# Mutating a nanobody against a UPF0102 protein

The target was the UPF0102 protein HMPREF1628_08040 from Actinomycetaceae.

Target sequence: MARTHRLGQVGEDLVAEYLTGLGWQILDRNYRRRGVELDIVARDPKRGIVFVEVKTRSARGAATAWESITEQKMRFLRRGAAVWLSEHERSGSVCMDAVVVKVRGSLADIEQRKGVL

Starting nanobody, numbered sequentially along the chain: DVQLVESGGGLVQAGGSLRLSCAASGFTISTASTYWGRQAPGKGREWVSGILRNGGRIAYASSVKGRFTISRDNAKNTLYLQMNNLKPEDTALYYCAKVDQSGGRLKAYWGQGTQVTVSS

Structure prediction before any mutation:
């Protein structure tokens, strides 16, 4: 539990800085409401609001177990995006990205996959 | 007055190497997250590699892993990118950036960039 929490936090922090360095604006992080959870909500200068799912793995973890997003997870994320948009009095198309972070000691590898949902 | 000035770009044949430099002024490079990005003509911006502030975790994009090495020299206040085994798809304007936190928000500063052209 504590080790997994720390790894996930390292990944999210890295992704927030990664997106900021690309010129994105971080709008929200760790958004939680009943039945919804969003990792990062950001504004891409080109696409507008993007909901970003962060997947963080260690070099010792089983990478294949969480590489795909289930139908249930996709519905969960779409519901969360709708809740966030409603709370912020916004409408429009929903853009979702995933960013995979593989942490190996003091090193990390980052891969962003745009439009995954 | 934050400034980031990139140099070391140029024309190189595929398989070759280049070392980019980013001279920083207006801040101490070890106190901020710094990174290299690139933008090819007609394509979106791509994050390449970065060093996080305070202890310096290093991260690479998967497309450059094993070929590029980021480093910094704190005494010279300079960020480097060693690029080996260059490919035509590495052709881009390379820029460095500083990411800092101010008032609870992340903010980025960019240099003007240095052109890298890789011929086949």
């Amino acid at each position: 539990m504590a080790r997994t929490h720390r790894l996930g936090q390292v990944g999210e922090d890295l992704v927030a800085e990664y997106l900021t360095g690309l010129g994105w604006q971080i709008l929200d992080r760790n958004y939680r409401r009943r039945g919804v959870e969003l990792d990062i909500v950001a504004r891409d200068p080109k696409r507008g609001i993007v909901f970003v799912e962060v997947k963080t793995r260690s070099a010792r973890g089983a990478a294949t177990a969480w590489e795909s997003i289930t139908e249930q997870k996709m519905r969960f994320l779409r519901r969360g995006a709708a809740v966030w948009l409603s709370e912020h009095e916004r409408s429009g198309s929903v853009c979702m990205d995933a960013v995979v972070v593989k942490v190996r000691g003091s090193l990390a590898d980052i891969e962003q996959r745009k439009g995954v949902l | 007055d934050v400034q980031l000035v990139e140099s070391g770009g140029g024309l190189v044949q595929a398989g070759g190497s280049l070392r980019l430099s980013c001279a920083a002024s207006g801040f101490t490079i070890s106190t901020a997250s710094t990174y290299w990005g690139r933008q090819a003509p007609g394509k979106g911006r791509e994050w390449v590699s970065g060093i996080l502030r305070n202890g310096g975790r290093i991260a690479y994009a998967s497309s450059v892993k094993g070929r590029f090495t980021i480093s910094r020299d704190n005494a010279k206040n300079t960020l480097y990118l060693q690029m080996n085994n260059l490919k035509p798809e590495d052709t881009a304007l390379y820029y460095c950036a500083k990411v800092d936190q101010s008032g609870g928000r992340l903010k980025a500063y960019w240099g003007q960039g240095t052109q890298v052209t890789v011929s086949s």

All structures and binding effects described here were computed, not measured.

## Mutant 1

Applied together, R to I at position 57 and K to F at position 107 were predicted to benefit binding. In CDR2, R57 had rested against target V10 and S106 and hydrogen-bonded to the G105 backbone, whereas I57 only grazed that area. Binder position 107 brushed target T20 before and after, and binder R53 lost its salt bridge to target E17. The contacts did not explain the gain. Both mutations entered the template, the best design so far.

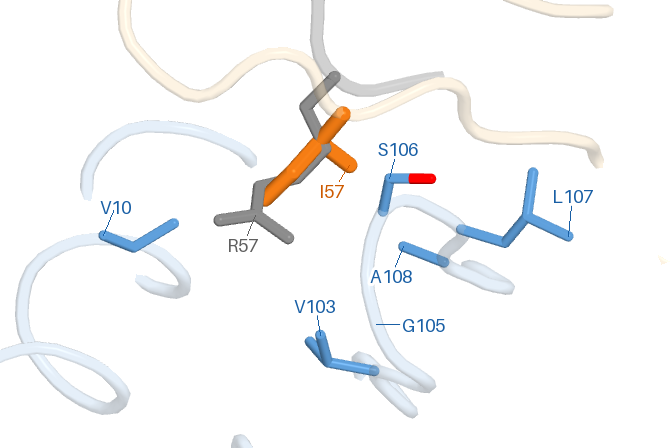
R to I at position 57 near target V10, V103 and G105 to A108, with the old side chain gray, the new orange and the target blue. Here and below, any dashes link polar atoms that lie close in one sampled model; the text follows the consensus of the predictions, so the two can differ.

## Mutant 2

L to H at position 106 and F to H at position 107 were expected to leave affinity intact. In CDR3, H106 kept leucine's contacts with target A16 and T20 and exchanged E17 for I26, while H107 remained peripheral. The exchange may have been an even one, and the template was kept.

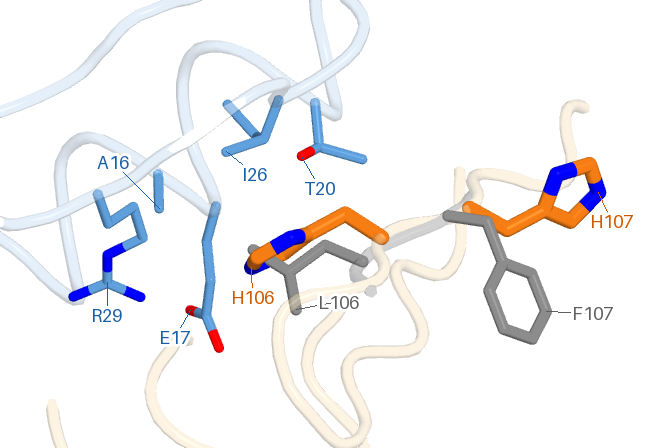
Histidines at binder positions 106 and 107, with target A16, E17, T20, I26 and R29.

## Mutant 3

I to T at position 57 with A to W at position 108 gave a predicted affinity loss. W108 hydrogen-bonded to target T20 and reached G21, but binder V99 lost target T20, and binder W110 lost target G21 and G23. The large ring may have displaced its neighbors, although its effect was not isolated. Neither mutation was retained.

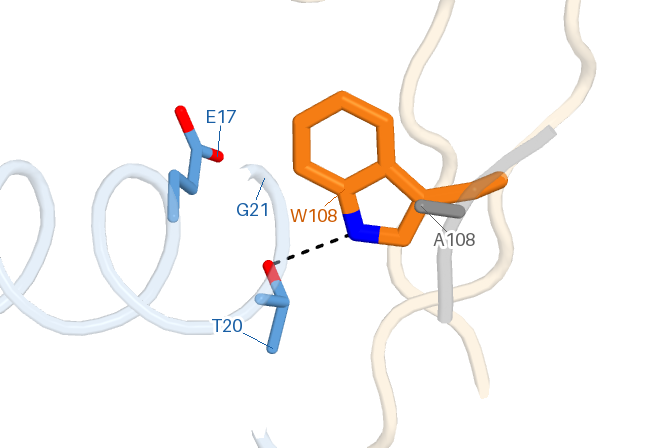
A to W at position 108, beside target E17, T20 and G21.

## Mutant 4

Introducing R to S at position 105 was predicted to leave binding about the same. R105 had only skimmed target Q25, and serine made no lasting contact, suggesting that the charge contributed little. The template stayed unchanged.

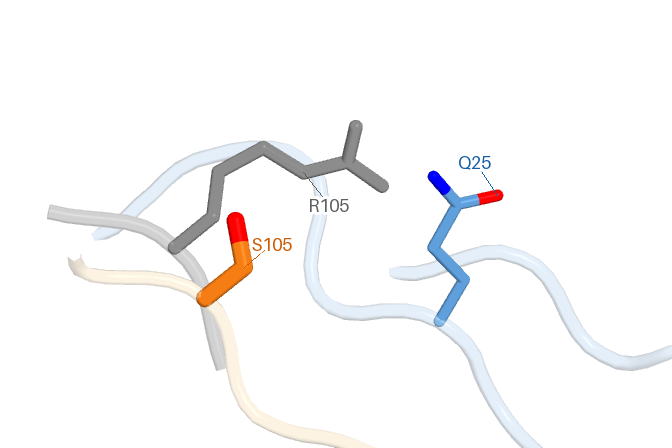
R to S at position 105, with target Q25.

## Mutant 5

With A to D at position 59, predicted affinity sank far below the template's. A59 had nestled against target A108 and I110, and the mutant could not be placed reliably on the target. Burying a carboxylate against these nonpolar residues was probably too costly, and alanine stayed.

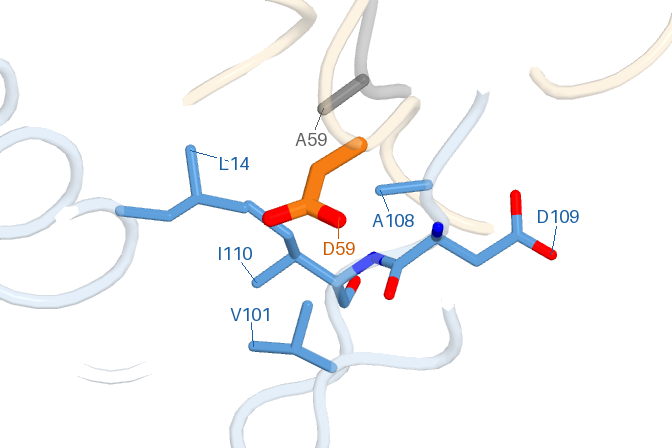
A to D at position 59, laid onto the template's pose near target L14, A108 and I110.

## Mutant 6

Applied to this binder, G to D at position 56 and I to T at position 57 were predicted to be neutral. Before and after, position 56 only grazed target S106, and position 57 grazed target V10, S106 and A108. Such loosely engaged sites apparently tolerated polar groups. Neither mutation was adopted.

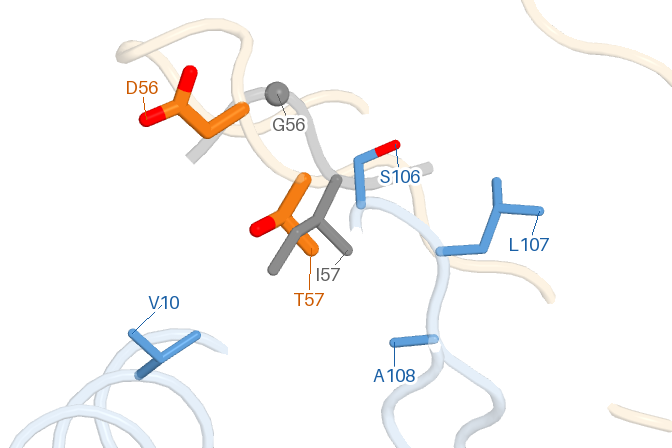
G to D at position 56 and I to T at position 57, with target V10 and S106 to A108.

## Mutant 7

Y to N at position 35 and A to W at position 59 were expected to lower affinity sharply, and were discarded. No dependable pose emerged. Y35 had packed against target E17 and hydrogen-bonded to it, which the shorter asparagine might not manage. Tryptophan may also have overfilled alanine's space beside target A108 and I110.

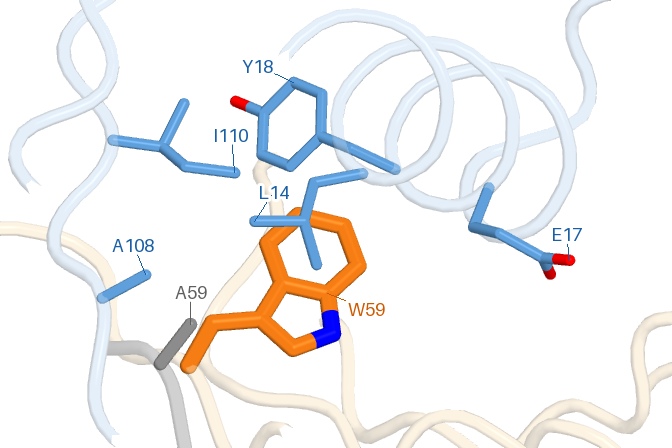
A to W at position 59, among target L14, E17, Y18, A108 and I110.

## Mutant 8

G to Q at position 56 gave a predicted affinity gain and joined the template. Like glycine, glutamine scarcely met target S106. However, binder R53 gained packing against target V10 and L14 and a backbone hydrogen bond to E17. The benefit seemed indirect, perhaps because replacing a flexible glycine reshaped CDR2.

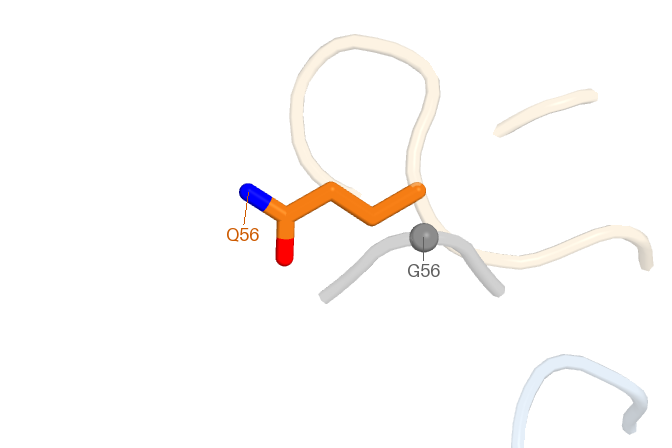
G to Q at position 56, with no target residue near enough to draw.

## Mutant 9

Introducing S to Y at position 33 and A to Q at position 108 was predicted to weaken binding greatly. S33 had hydrogen-bonded to target E17, and binder A108 had lain against target T20. The mutant lacked a trustworthy pose, possibly because either larger side chain crowded the target helix. Both were dropped.

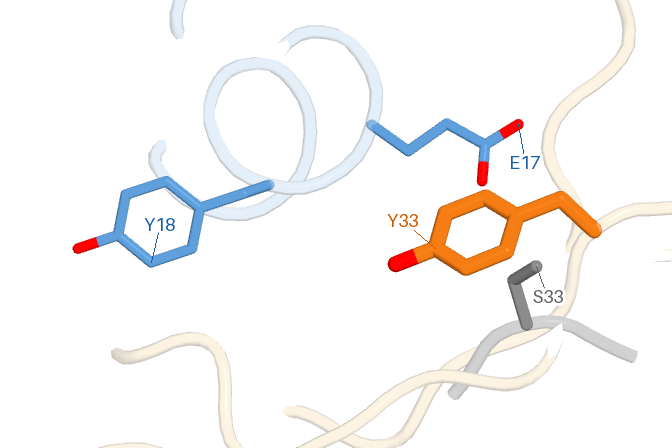
S to Y at position 33, beside target E17 and Y18.

## Mutant 10

With S to R at position 33, modelled affinity fell far below that of the template, which was kept. Arginine replaced serine's hydrogen bond to target E17 with packing and a salt bridge, but binder V99 lost its contact with that glutamate. The added bulk apparently cost more than the charge pair returned.

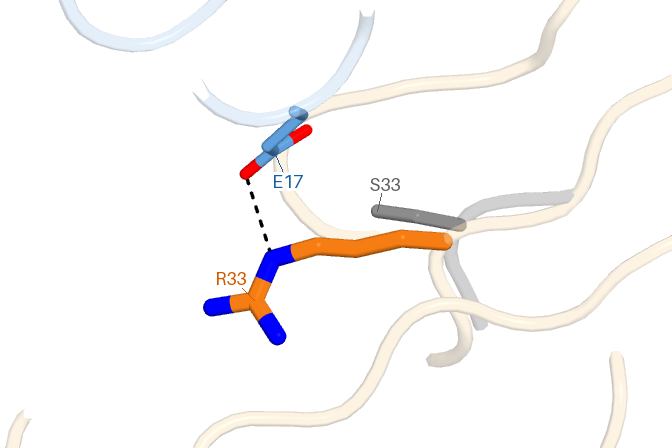
S to R at position 33, with target E17.

## Mutant 11

Applied together, L to R at position 52 and I to R at position 57 were predicted to be highly detrimental to binding. Both original residues had leaned on target L14. The mutant took a different pose, with R52 at target G21 and R57 lacking any stable contact. The nonpolar patch probably could not accommodate the added charges, and the pair was rejected.

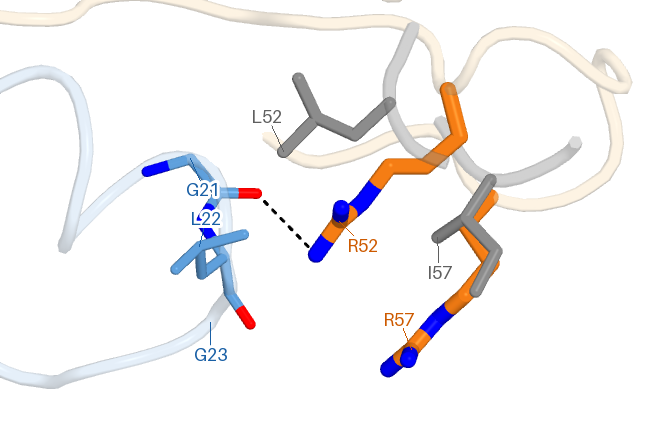
Arginine mutations at positions 52 and 57, with the old binder laid onto the new pose near target G21, L22 and G23.

## Mutant 12

V to R at position 99 and F to Q at position 107 were expected to lower affinity. R99 formed a salt bridge with target E17 but gave up valine's packing against T20, and Q107 made no persistent contact. Binder Y35 and W110 also lost hydrogen bonds to the target G21 backbone. These losses plausibly outweighed the new bridge, and the template stood.

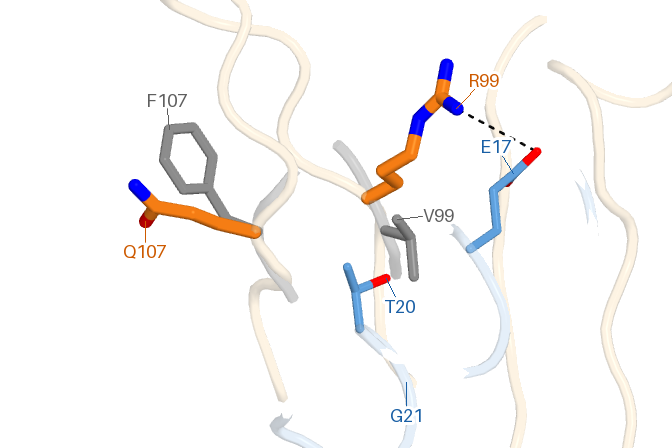
V to R at position 99 and F to Q at position 107, with target E17, T20 and G21.

## Mutant 13

R to D at position 53 with I to W at position 57 gave a predicted affinity loss and was set aside. W57 extended isoleucine's packing to target V10, V103 and L107. D53, however, surrendered arginine's packing and its salt bridge to target D13, and brought negative charge near target E17. That may have overwhelmed any benefit from tryptophan.

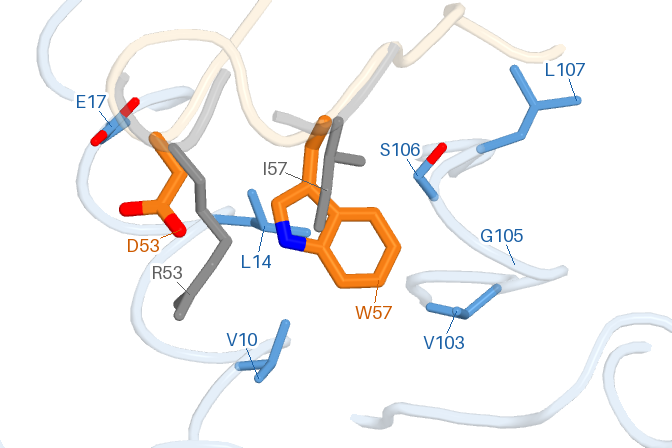
R to D at position 53 and I to W at position 57, near target V10, L14, E17, V103 and L107.

## Mutant 14

Introducing S to G at position 33 and I to Y at position 58 was predicted to reduce binding. Glycine lost the hydrogen bond to target E17. Y58 preserved the backbone hydrogen bonds with target S106 and A108 but lost isoleucine's packing against target L107. Either loss could have mattered, and neither mutation was kept.

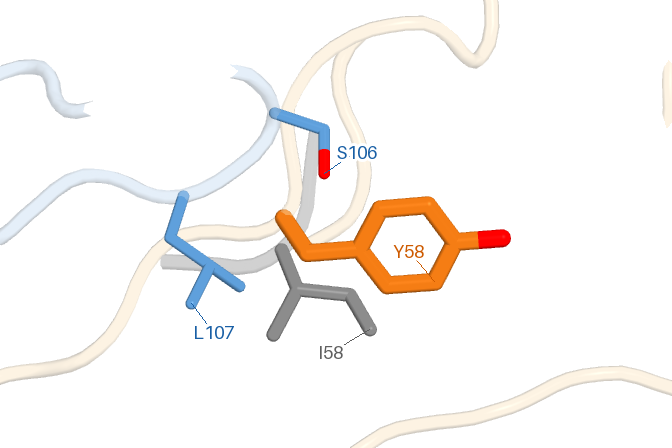
I to Y at position 58, with target S106 and L107.

## Mutant 15

With I to Y at position 58 alone, predicted affinity dropped far below the template's, and no reliable pose was found. Isoleucine stayed, its β-branched shape probably suiting the backbone pairing with the target strand. The contacts did not explain why tyrosine did less harm alongside binder G33.

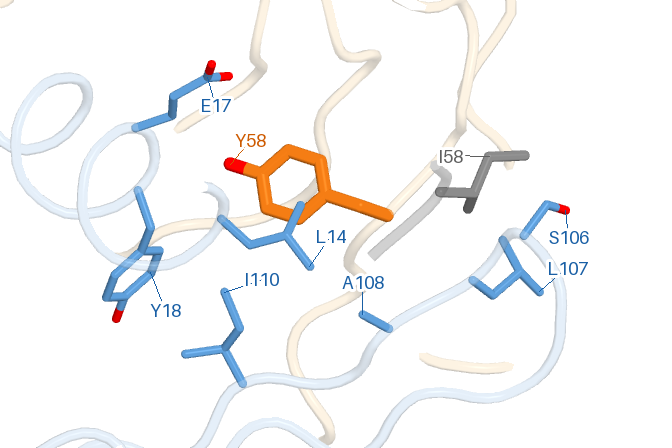
I to Y at position 58, with target L14, E17, Y18, S106 to A108 and I110.

## Mutant 16

Applied to this binder, S to D at position 33 was predicted to benefit binding and was carried forward. Aspartate lost serine's hydrogen bond and hardly met target E17. The pose shifted: binder Y35 gained packing against target E17 and hydrogen bonds to T20, while binder W47 lost target L22 and binder R53 lost target V10 and D13. The gain may have come from this repositioning, since aspartate itself made so little contact.

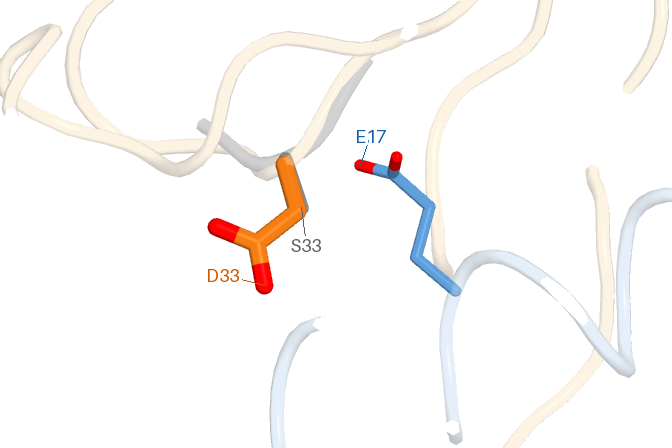
S to D at position 33 beside target E17, with the old binder laid onto the new pose.

## The resulting design

Mutant 16 was the best overall and was predicted to bind far better than the starting nanobody. It carried S to D at position 33, G to Q at position 56, R to I at position 57 and K to F at position 107.

Final sequence: DVQLVESGGGLVQAGGSLRLSCAASGFTISTADTYWGRQAPGKGREWVSGILRNGQIIAYASSVKGRFTISRDNAKNTLYLQMNNLKPEDTALYYCAKVDQSGGRLFAYWGQGTQVTVSS

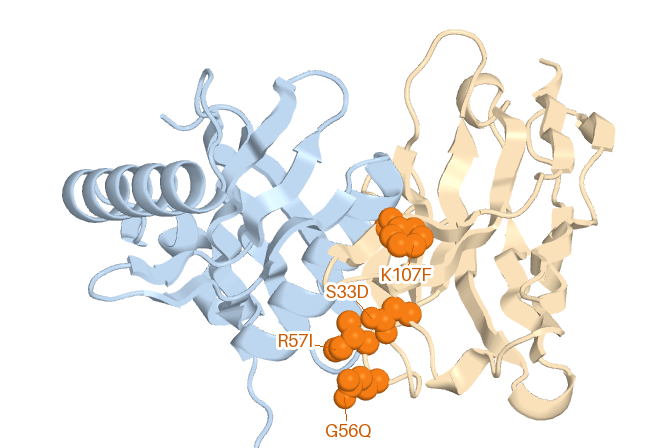
The final complex, with the target pale blue, the binder pale orange and the mutated side chains as orange spheres.

## What the target wanted from a binder

The predictions favored a nonpolar CDR2 face. Binder I58 paired its backbone with target S106 and A108, the small A59 fitted against target L14 and A108, and L52 also covered target L14. I57 lay against target V10 and S106, although threonine was tolerated in one pairing. Nearby, binder K65 formed a salt bridge with target D109.

Along the target helix from E17 to L22, binder Y35 and W47 supplied aromatic packing and hydrogen bonds, supported by the compact binder residues V99 and A108. Binder L106 paired its backbone with target I26. Aspartate at position 33 and glutamine at position 56 were favored, apparently for indirect effects.

The predictions disfavored aspartate at position 59, tyrosine at 58 and arginine at 33. Double mutants also cautioned, less conclusively, against bulk at 59 or 108, arginine at 52 or 99, and aspartate at 53. Above all, they favored preserving the fit, since both arginine mutations that added a salt bridge to target E17 came with lower predicted affinity.